The binder, an antibody Fv, covers a patch of loops and short helices on a mitochondrial inner membrane protease subunit from Psoroptidia, a surface mixing prolines and greasy side chains with charged ones. All structures and outcomes here are computed by a prediction model, and none has been confirmed by experiment.

Target sequence: MMIIKMNFLYWTTKVIRMNFHTTRNYRQLTKSLNATKKLFVYNDKQNIIGTFDKLKNAIRTFTVVVATTWCITRYFAEPILLQGPSMEPTILHNDIIIAEKYTAAFHRNDYKRGDIVVVRSPMNPHQFICKRIAAMPGDIISERFHFSNYRQTVQKGHVWLMGDNKTNSTDSREFGALPMGLIIGRVIYRIWPLNRIENLKNQFVESNKKDF

Starting design: VH: DVQLQESGPSLVKPSQTLSLTCSVTGDSISSGMWSWIRKFPGNRLEYMGYVGSRGKLYYNPSLKSRISITRDTSKNQYYLDLNSVTTEDTATYYCANQGYWYWGQGTLVTVSA VL: DIVLTQSPATLSVTPGNSVSLSCRASQSVEMFLHWYQQKSHESPRLLIKYAAFRESGIPSRFRGRGRGTRFRLSINSVETEDFGMYFCQQMSPGTWTFGGGTKLEIK

Here is the predicted structure of the unmutated complex.
């Protein structure tokens, strides 16, 4: 079972640490590091006022970076540490993924079959789980390895969730379809480990209805 | 479409085992959370436990030493066994599916000598 | 280990008036609080799931709200068929619990 929500302090630290390693942020971080290096290179020969001004600029830059990171991760996307076997082989234990939060906040009807989502666990309200949307409203649920072919229709405003590791996942087969309002984000990338960075966005297969 | 029907004795003597059957139609018990819940004469509800997919079990800790929930997927039935009952176990017993919130009609079980 | 406290224990109301029932949890259950109605000699009927989502077939006069530890069930313009017992339920690790109930009766 994929069960992790990073707390705010851990989350912010993970985002900042990873941004140090990406080429997209290299220019901004280099400017901040160069400002800090100038402070240390000049300190014994420079006046006290000049040192104070450089320290103020470094603090301002750090504050802007933290505030911007906070806003982005609160409203648009956040890194999440995932643990457990339920999404194997797609997502492994201790993978860090990026989940976009825009759809959950503003466009809840834009979820599609095959999306990987993070939701609150109906089995433990203090935990979050990561599962794949296997069925959308109006889809018929069927299980071939049951002794009878039963059929259930997914309710309006609900999704049927399943782990990719079907033999080792507690999902909608146990707790039924979940309201879309419980979804907090949609997984789009794995960003850690570095040797397994991958786009996890759903391939577009909107027209297929599948019995499960 | 899904129906749950409790069956079993309505009278059980103290110290005996209370055994109930829930017969399910319209859905397979191979998946889902198939539960037992009881209502005491004072209108207090108590969740007793469930059996889930692959035979996963949960028991209310207050009952854990006395309760057994089992299933037979070929008959599409699941069962409650409550050992060593007392008059305090007199209640209406319900079977229920927690994922889709279906409830049986309930069966009153009285424990008395 | 989460205790659900419902208040009031009994609520008398004239049909046509609106009422609000309270359920307080001893610890946060986020939005994982469900509301049931039970009339005499009937099975419990789910009204509201996950604090605010009305079950199919439940009249719109029933509304739920709340998050964390405080939850309310509102019934606008109570009808004679609404009288009976109302229970809240939560699910948490190690136990699933019900509140003590609120009896809604005719004034």
């Amino acid at each position: 079972m994929m069960i992790i929500k990073m707390n705010f302090l851990y989350w912010t630290t993970k985002v900042i640490r990873m941004n140090f390693h990406t080429t997209r942020n290299y220019r901004q971080l280099t400017k901040s590091l160069n400002a800090t290096k100038k402070l240390f290179v000049y300190n014994d020969k420079q006046n006290i006022i000049g040192t104070f001004d450089k320290l103020k600029n470094a603090i301002r830059t750090f504050t802007v970076v933290v505030a911007t990171t906070w806003c982005i991760t609160r409203y648009f996307a956040e890194p999440i540490l995932l643990q457990g076997p339920s999404m194997e082989p797609t997502i492994l234990h201790n993978d860090i993924i990026i989940a976009e939060k825009y759809t959950a906040a503003f466009h809840r009807n834009d979820y599609k079959r095959g999306d990987i989502v993070v939701v609150r666990s109906p089995m433990n309200p203090h935990q979050f789980i990561c599962k794949r949307i296997a069925a959308m409203p109006g889809d018929i649920i069927s299980e071939r390895f049951h002794f009878s072919n039963y059929r259930q229709t997914v309710q309006k405003g609900h999704v049927w969730l399943m782990g990719d590791n079907k033999t080792n996942s507690t999902d909608s087969r146990e707790f039924g379809a979940l309201p879309m309002g419980l979804i907090i984000g949609r997984v789009i990338y794995r960003i850690w480990p570095l040797n397994r960075i991958e786009n996890l966005k759903n391939q577009f297969v909107e027209s297929n209805k599948k019995d499960f | 479409d899904v129906q749950l029907q409790e069956s079993g004795p309505s009278l059980v003597k103290p110290s005996q085992t209370l055994s109930l059957t829930c017969s399910v139609t319209g859905d397979s018990i191979s998946s889902g959370m198939w539960s037992w819940i009881r209502k005491f004469p004072g209108n207090r509800l108590e969740y007793m436990g469930y059996v889930g997919s692959r035979g996963k079990l949960y028991y209310n800790p207050s009952l854990k030493s006395r309760i057994s929930i089992t299933r037979d997927t070929s008959k599409n039935q699941y069962y409650l066994d409550l050992n060593s009952v007392t008059t305090e176990d007199t209640a209406t017993y319900y079977c229920a599916n927690q994922g889709y919130w279906y409830w049986g009609q309930g069966t009153l079980v009285t424990v008395s000598a | 280990d989460i205790v659900l406290t419902q208040s009031p224990a009994t609520l008398s109301v004239t049909p046509g008036n609106s009422v609000s029932l309270s359920c307080r949890a001893s610890q946060s259950v986020e939005m994982f609080l469900h509301w049931y109605q039970q009339k005499s000699h009937e099975s419990p009927r789910l009204l509201i799931k996950y604090a605010a989502f009305r079950e199919s077939g439940i009249p719109s006069r029933f509304r739920g709200r709340g998050r964390g530890t405080r939850f309310r069930l509102s019934i606008n313009s109570v009808e004679t068929e609404d009288f009976g017992m109302y229970f809240c339920q939560q699910m948490s690790p190690g136990t699933w619990t019900f509140g003590g109930g609120t009896k809604l009766e005719i004034k």

Binder residues carry VH or VL and are numbered sequentially along each chain; all others are the target's. Each candidate is built from, and compared with, the best design so far, the incumbent.

## Candidate 1

Problem: In CDR-L1, VL Phe32 lies against Arg120, Ser121, Pro122, Pro125 and Leu182. What does VL Phe32Met do?

Solution: It ranks better and becomes the incumbent. Methionine keeps these partners except Ser121, and VH Arg54 gains a hydrogen bond to the Thr167 backbone. A flexible hydrophobic chain may fit between the prolines more easily than a rigid ring.

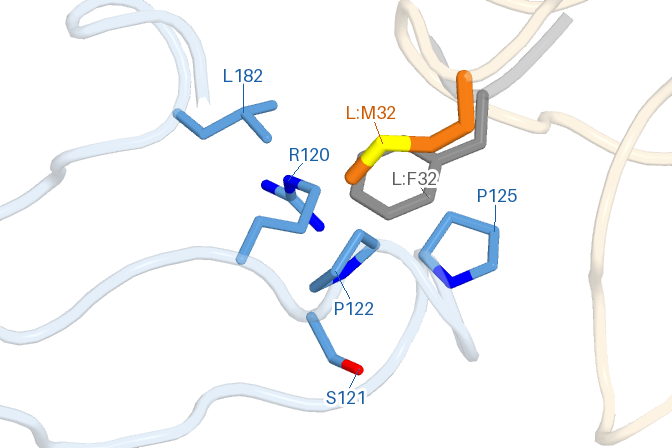
VL Phe32Met beside Arg120, Pro122, Pro125 and Leu182, with the old side chain gray, the new orange and the target blue. These views use one predicted model apiece and draw its polar contacts as dashes; the text goes by what most predictions agree on, which may be fewer bonds.

## Candidate 2

Problem: VH Arg54 bonds to the Thr167 backbone, VH Tyr100 rests on Tyr150 and Gln152, and VL Glu30 touches Pro125 and salt-bridges Arg120. How do VH Arg54Lys, VH Tyr100Asp and VL Glu30Trp fare?

Solution: Predicted binding is weaker. Lysine preserves the backbone bond, but aspartate only grazes the tyrosine's partners, and tryptophan meets Arg120 without pairing its charge. Either loss could be responsible.

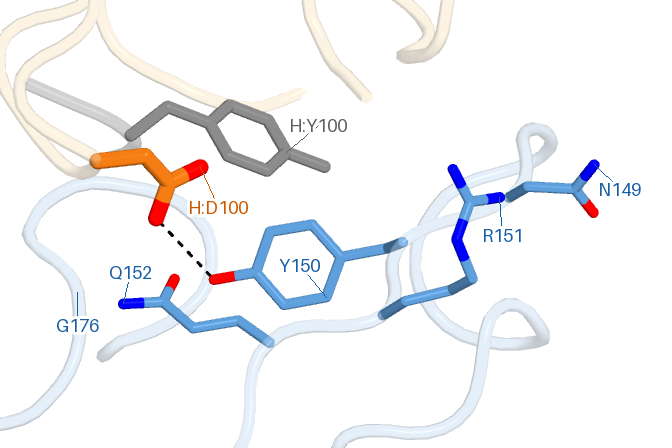
VH Tyr100Asp with Tyr150 and Gln152.

## Candidate 3

Problem: VH Ser28 has no stable partner, while VL Glu30 pairs with Arg120. What follows from VH Ser28Leu and VL Glu30Met?

Solution: The candidate ranks worse. Leucine reaches Phe145 and methionine touches Arg120 and Pro125, but the salt bridge is gone. Both replacements of VL Glu30 accompany a setback, suggesting that its charge matters, though neither is isolated.

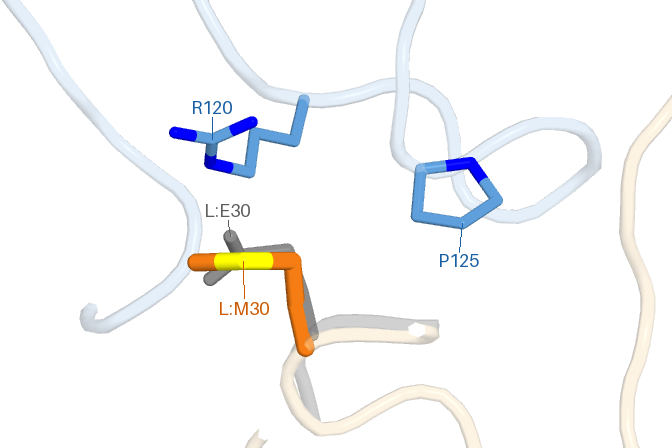
VL Glu30Met with Arg120 and Pro125.

## Candidate 4

Problem: VH Ser31 in CDR-H1 now lacks a lasting contact, and VH Gly99 in CDR-H3 just brushes Glu174, Phe175 and Gly176. What about VH Ser31Tyr with VH Gly99Leu?

Solution: The pair is predicted to stabilize the complex and is carried forward. Tyrosine meets Phe147, Arg173 and Phe212, and leucine reaches Trp160. VH Val2 also gains Tyr150, and VH Asp27 bonds to Ser148. The larger side chains probably bury more surface, but their shares cannot be separated.

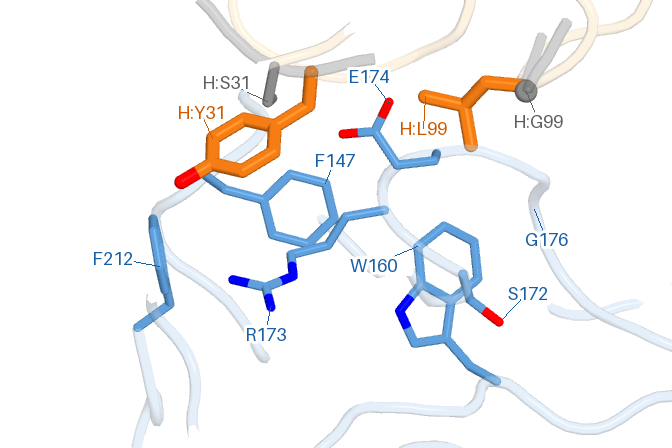
VH Ser31Tyr and VH Gly99Leu among Phe147, Trp160, Arg173 and Phe212.

## Candidate 5

Problem: VH Tyr31 touches Phe147, Arg173 and Phe212, and VH Tyr50 skims Met123. What do VH Tyr31Phe and VH Tyr50Asp change?

Solution: The ranking is about level, so the incumbent stays. Phenylalanine keeps Phe147 and Arg173 and trades Phe212 for Ser148; aspartate finds no partner. The hydroxyl at VH 31 seems dispensable.

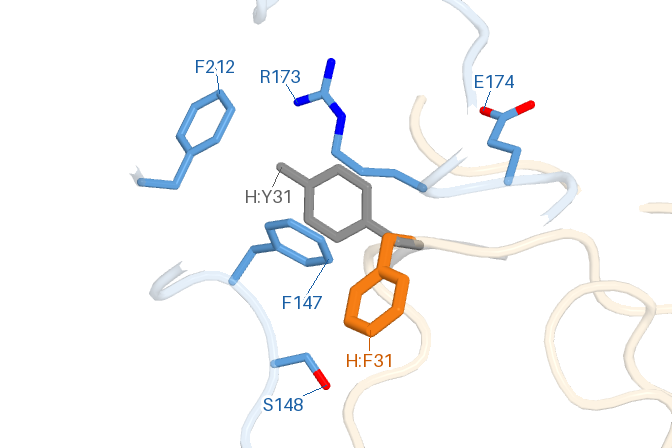
VH Tyr31Phe with Phe147, Ser148, Arg173 and Phe212.

## Candidate 6

Problem: VH Ser30 has no steady partner, VH Tyr100 rests on Tyr150 and Gln152, and VL Met91 in CDR-L3 lightly touches Pro122 through Pro125. How do VH Ser30Thr, VH Tyr100Lys and VL Met91Gln fare?

Solution: They are predicted to impair binding. Threonine stays unengaged, while lysine bonds to the Arg173 backbone and glutamine to that of Pro122. The binder shifts, and VH Val2 and VH Asp27 lose Tyr150 and Ser148, respectively. The new bonds may not repay those losses.

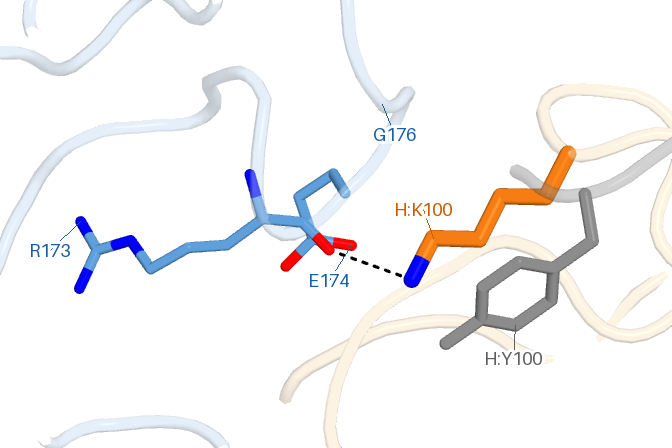
VH Tyr100Lys with Arg173, Glu174 and Gly176, the old binder laid onto the new pose.

## Candidate 7

Problem: VH Asp27 bonds to Ser148 and the Asn149 backbone, VH Ser53 bonds to Glu174, and VL Tyr50 covers Pro122, Pro179 and Leu182. What happens with VH Asp27Thr, VH Ser53Glu and VL Tyr50Glu?

Solution: This candidate ranks far worse. The model cannot place it reliably, so its contacts are unknown. Plausibly, one glutamate repels Glu174 and the other puts a charge on a hydrophobic patch.

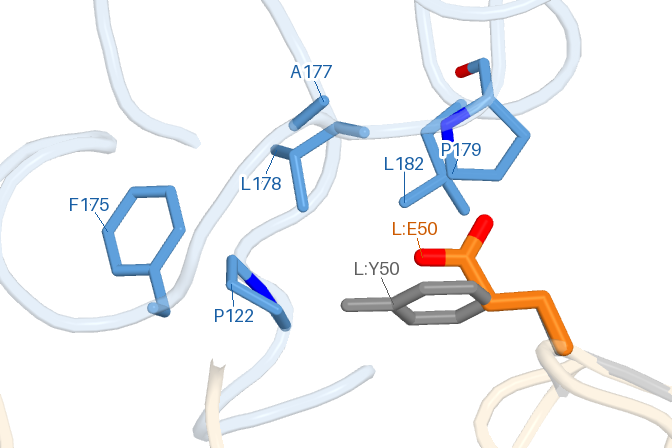
VL Tyr50Glu near Pro122, Pro179 and Leu182, the variant laid onto the earlier design's pose.

## Candidate 8

Problem: VH Ser30 is unengaged, VH Tyr100 rests on Tyr150 and Gln152, and VL Met31 touches Leu182. What about VH Ser30Thr, VH Tyr100Lys and VL Met31Gln?

Solution: Predicted binding is stronger, making this the incumbent. Lysine bonds to the Arg173 backbone and touches Gly176, glutamine retains Leu182, and threonine stays free. The binder shifts: VH Asp27 trades Ser148 for Gln152, VH Ser28 replaces VH Val2 on Tyr150, and VH Tyr31 gains Glu174. Candidate 6 shares both VH mutations, so the difference lies in keeping VL Met91, adding VL Gln31, or both.

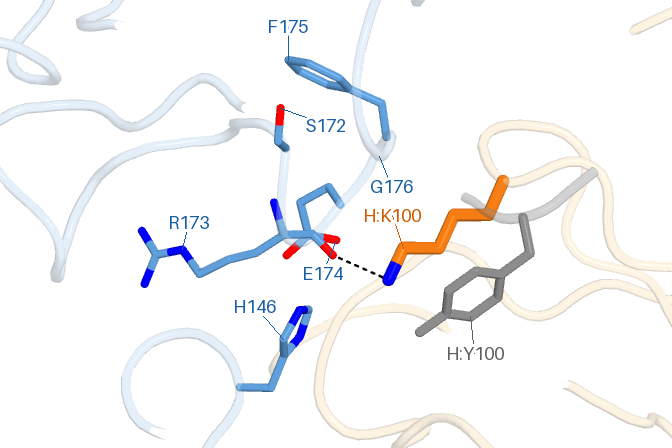
VH Tyr100Lys with Arg173, Glu174, Phe175 and Gly176, the old binder laid onto the new pose.

## Candidate 9

Problem: VL Met91 grazes Pro122 and Met123. What does VL Met91Gln do alone?

Solution: It ranks worse, although glutamine bonds to the Pro122 backbone and VH Tyr31 gains Phe147. The contacts do not explain this; perhaps the bond fails to repay the cost of stripping water from an amide.

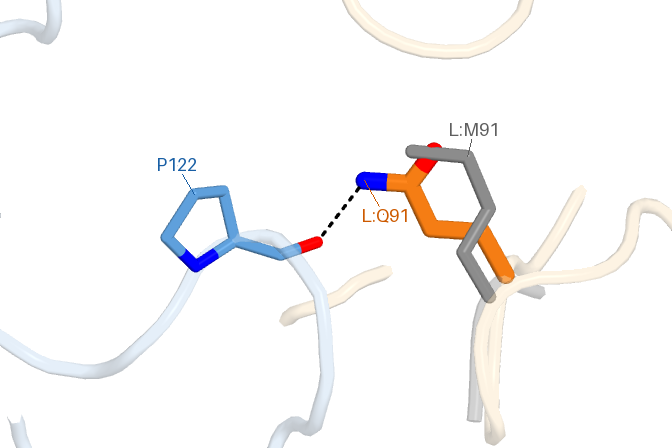
VL Met91Gln beside Pro122.

## Candidate 10

Problem: VH Met33 touches Met123, VL Met91 grazes Pro122 and Met123, and VL Pro93 sits against Asn124. What follows from VH Met33Leu, VL Met91Gln and VL Pro93Glu?

Solution: They are predicted to destabilize the complex greatly. Glutamine bonds to the Pro122 backbone, and glutamate forms a main-chain bond with Met123. However, leucine loses Met123, VL Tyr50 loses Leu178, and VL Phe53 loses Leu182. Lost hydrophobic contact may outweigh the polar gains.

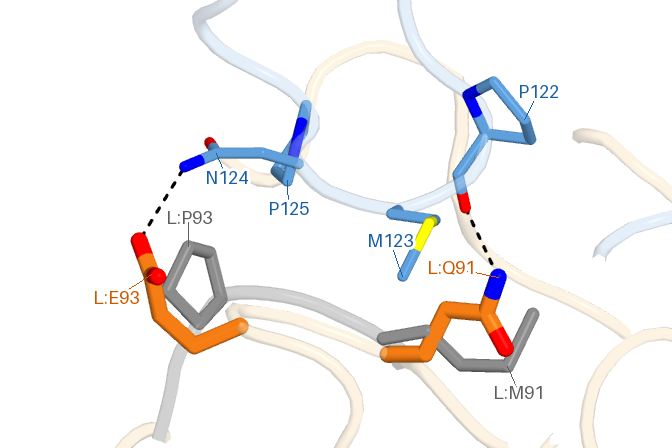
VL Met91Gln and VL Pro93Glu along Pro122, Met123, Asn124 and Pro125.

## Candidate 11

Problem: VH Leu57 in CDR-H2 makes no lasting target contact. What does VH Leu57Thr do?

Solution: Predicted binding is essentially unchanged, and the incumbent stays. Threonine is equally unengaged, which probably explains it.

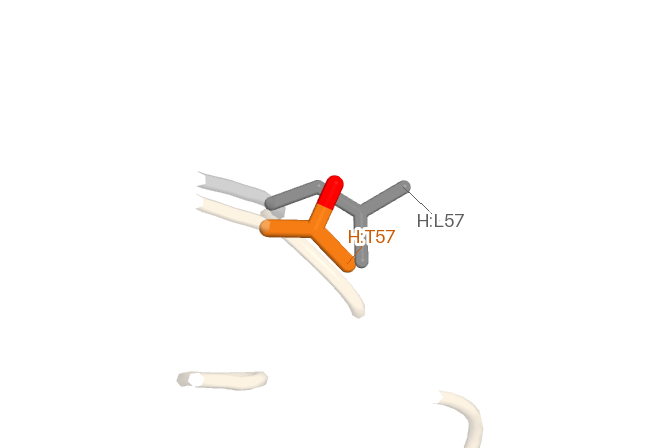
VH Leu57Thr, with no target residue close enough to draw.

## Candidate 12

Problem: VL Trp96 in CDR-L3 has no stable target partner. What about VL Trp96Phe?

Solution: It ranks about the same and is not kept. The smaller ring also finds no partner, so ring size seems to matter little here.

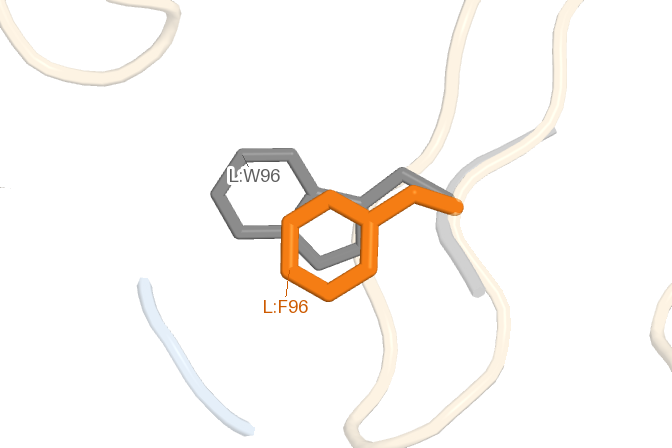
VL Trp96Phe, with no target residue near enough to show.

## Candidate 13

Problem: VH Leu57 is unengaged, VL Met91 grazes Pro122 and Met123, and VL Pro93 touches Asn124. How do VH Leu57Thr, VL Met91Gln and VL Pro93Glu fare?

Solution: Predicted binding is much weaker. The backbone bonds to Pro122 and Met123 return, but VH Asp27 and VH Lys100 lose their hydrogen bonds and VL Phe53 loses Leu182. Since the still unengaged threonine is neutral alone, suspicion falls on the VL pair.

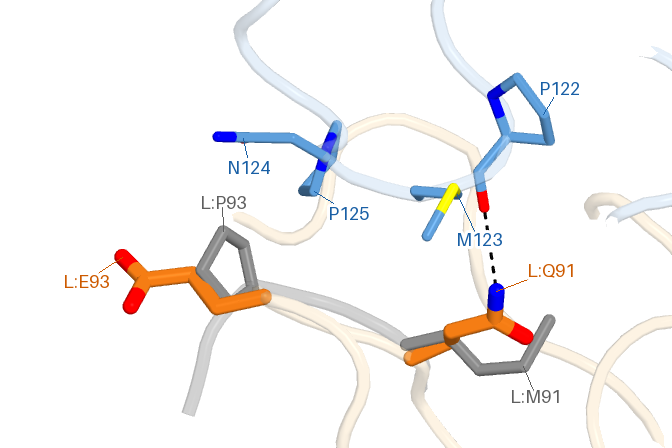
VL Met91Gln and VL Pro93Glu beside Pro122 through Pro125.

## Candidate 14

Problem: VL Met91 and VL Pro93 border Pro122, Met123 and Asn124. What do VL Met91Gln and VL Pro93Glu do by themselves?

Solution: They rank far worse. Both backbone bonds form, but the Asn124 contact goes and VL Phe53 again loses Leu182. The drop exceeds that of VL Met91Gln alone, implicating VL Pro93Glu, at least in this pairing. Proline's ring may hold CDR-L3 in shape.

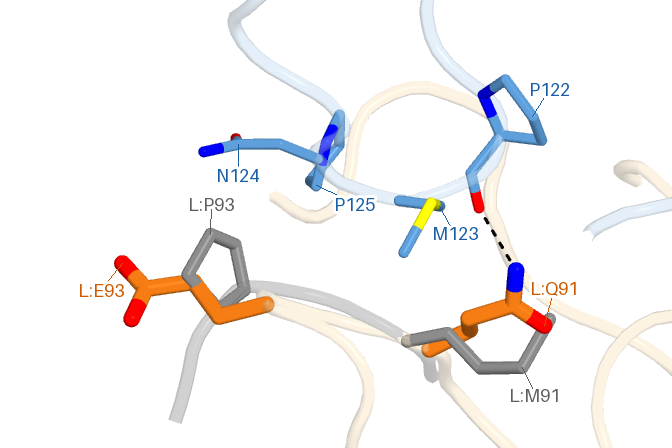
VL Met91Gln and VL Pro93Glu facing Pro122, Met123, Asn124 and Pro125.

## Candidate 15

Problem: VH Gly52 has no steady partner, VL Met91 grazes Pro122 and Met123, and VL Pro93 touches Asn124. What happens when VH Gly52Asn joins VL Met91Gln and VL Pro93Glu?

Solution: The three are predicted to impair binding severely. Glutamine bonds to the Pro122 backbone, neither asparagine nor glutamate holds a contact, and VH Ser28 loses Tyr150. The VL pair is again the likely cause.

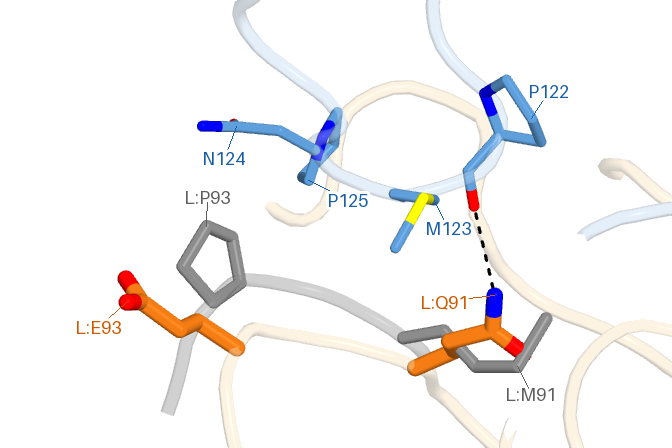
VL Met91Gln and VL Pro93Glu near Pro122 through Pro125.

## What the target wants

Candidate 8 is the best overall, ranking far better than the start with a confidently predicted interface. It carries VH Ser30Thr, Ser31Tyr, Gly99Leu and Tyr100Lys, plus VL Met31Gln and Phe32Met.

Final design: VH: DVQLQESGPSLVKPSQTLSLTCSVTGDSITYGMWSWIRKFPGNRLEYMGYVGSRGKLYYNPSLKSRISITRDTSKNQYYLDLNSVTTEDTATYYCANQLKWYWGQGTLVTVSA VL: DIVLTQSPATLSVTPGNSVSLSCRASQSVEQMLHWYQQKSHESPRLLIKYAAFRESGIPSRFRGRGRGTRFRLSINSVETEDFGMYFCQQMSPGTWTFGGGTKLEIK

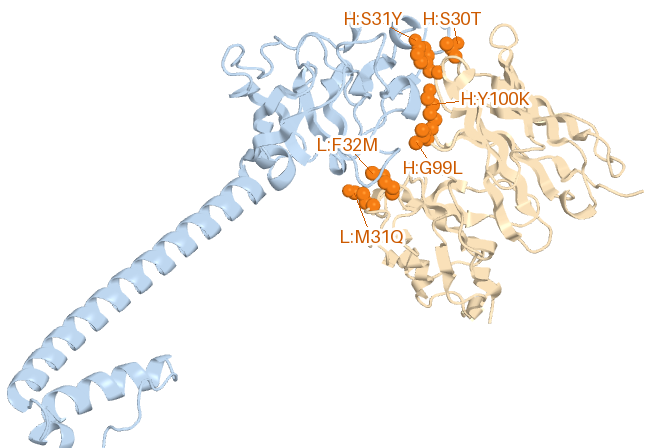
The final complex, target pale blue and binder pale orange, with changed side chains as orange spheres.

Around Arg120 and the neighboring prolines, the predictions favor an acid at VL 30, a flexible hydrophobic chain at VL 32, and methionine and proline at VL 91 and 93. Aromatic rings at VL 50 and 53 cover Pro179 and Leu182.

Around Arg173 and Glu174, they favor a ring at VH 31, a small hydrogen-bonding residue at VH 53 and lysine at VH 100. VH Met33 meets Met123, and VH Leu99 ends up against Pro122, Met123 and Phe175. These VH preferences rest on grouped mutations and are less certain.

The predictions argue against removing the Arg120 salt bridge, placing acids beside Glu174 or the hydrophobic patch, and trading the nonpolar CDR-L3 residues for polar ones, even when new hydrogen bonds appear.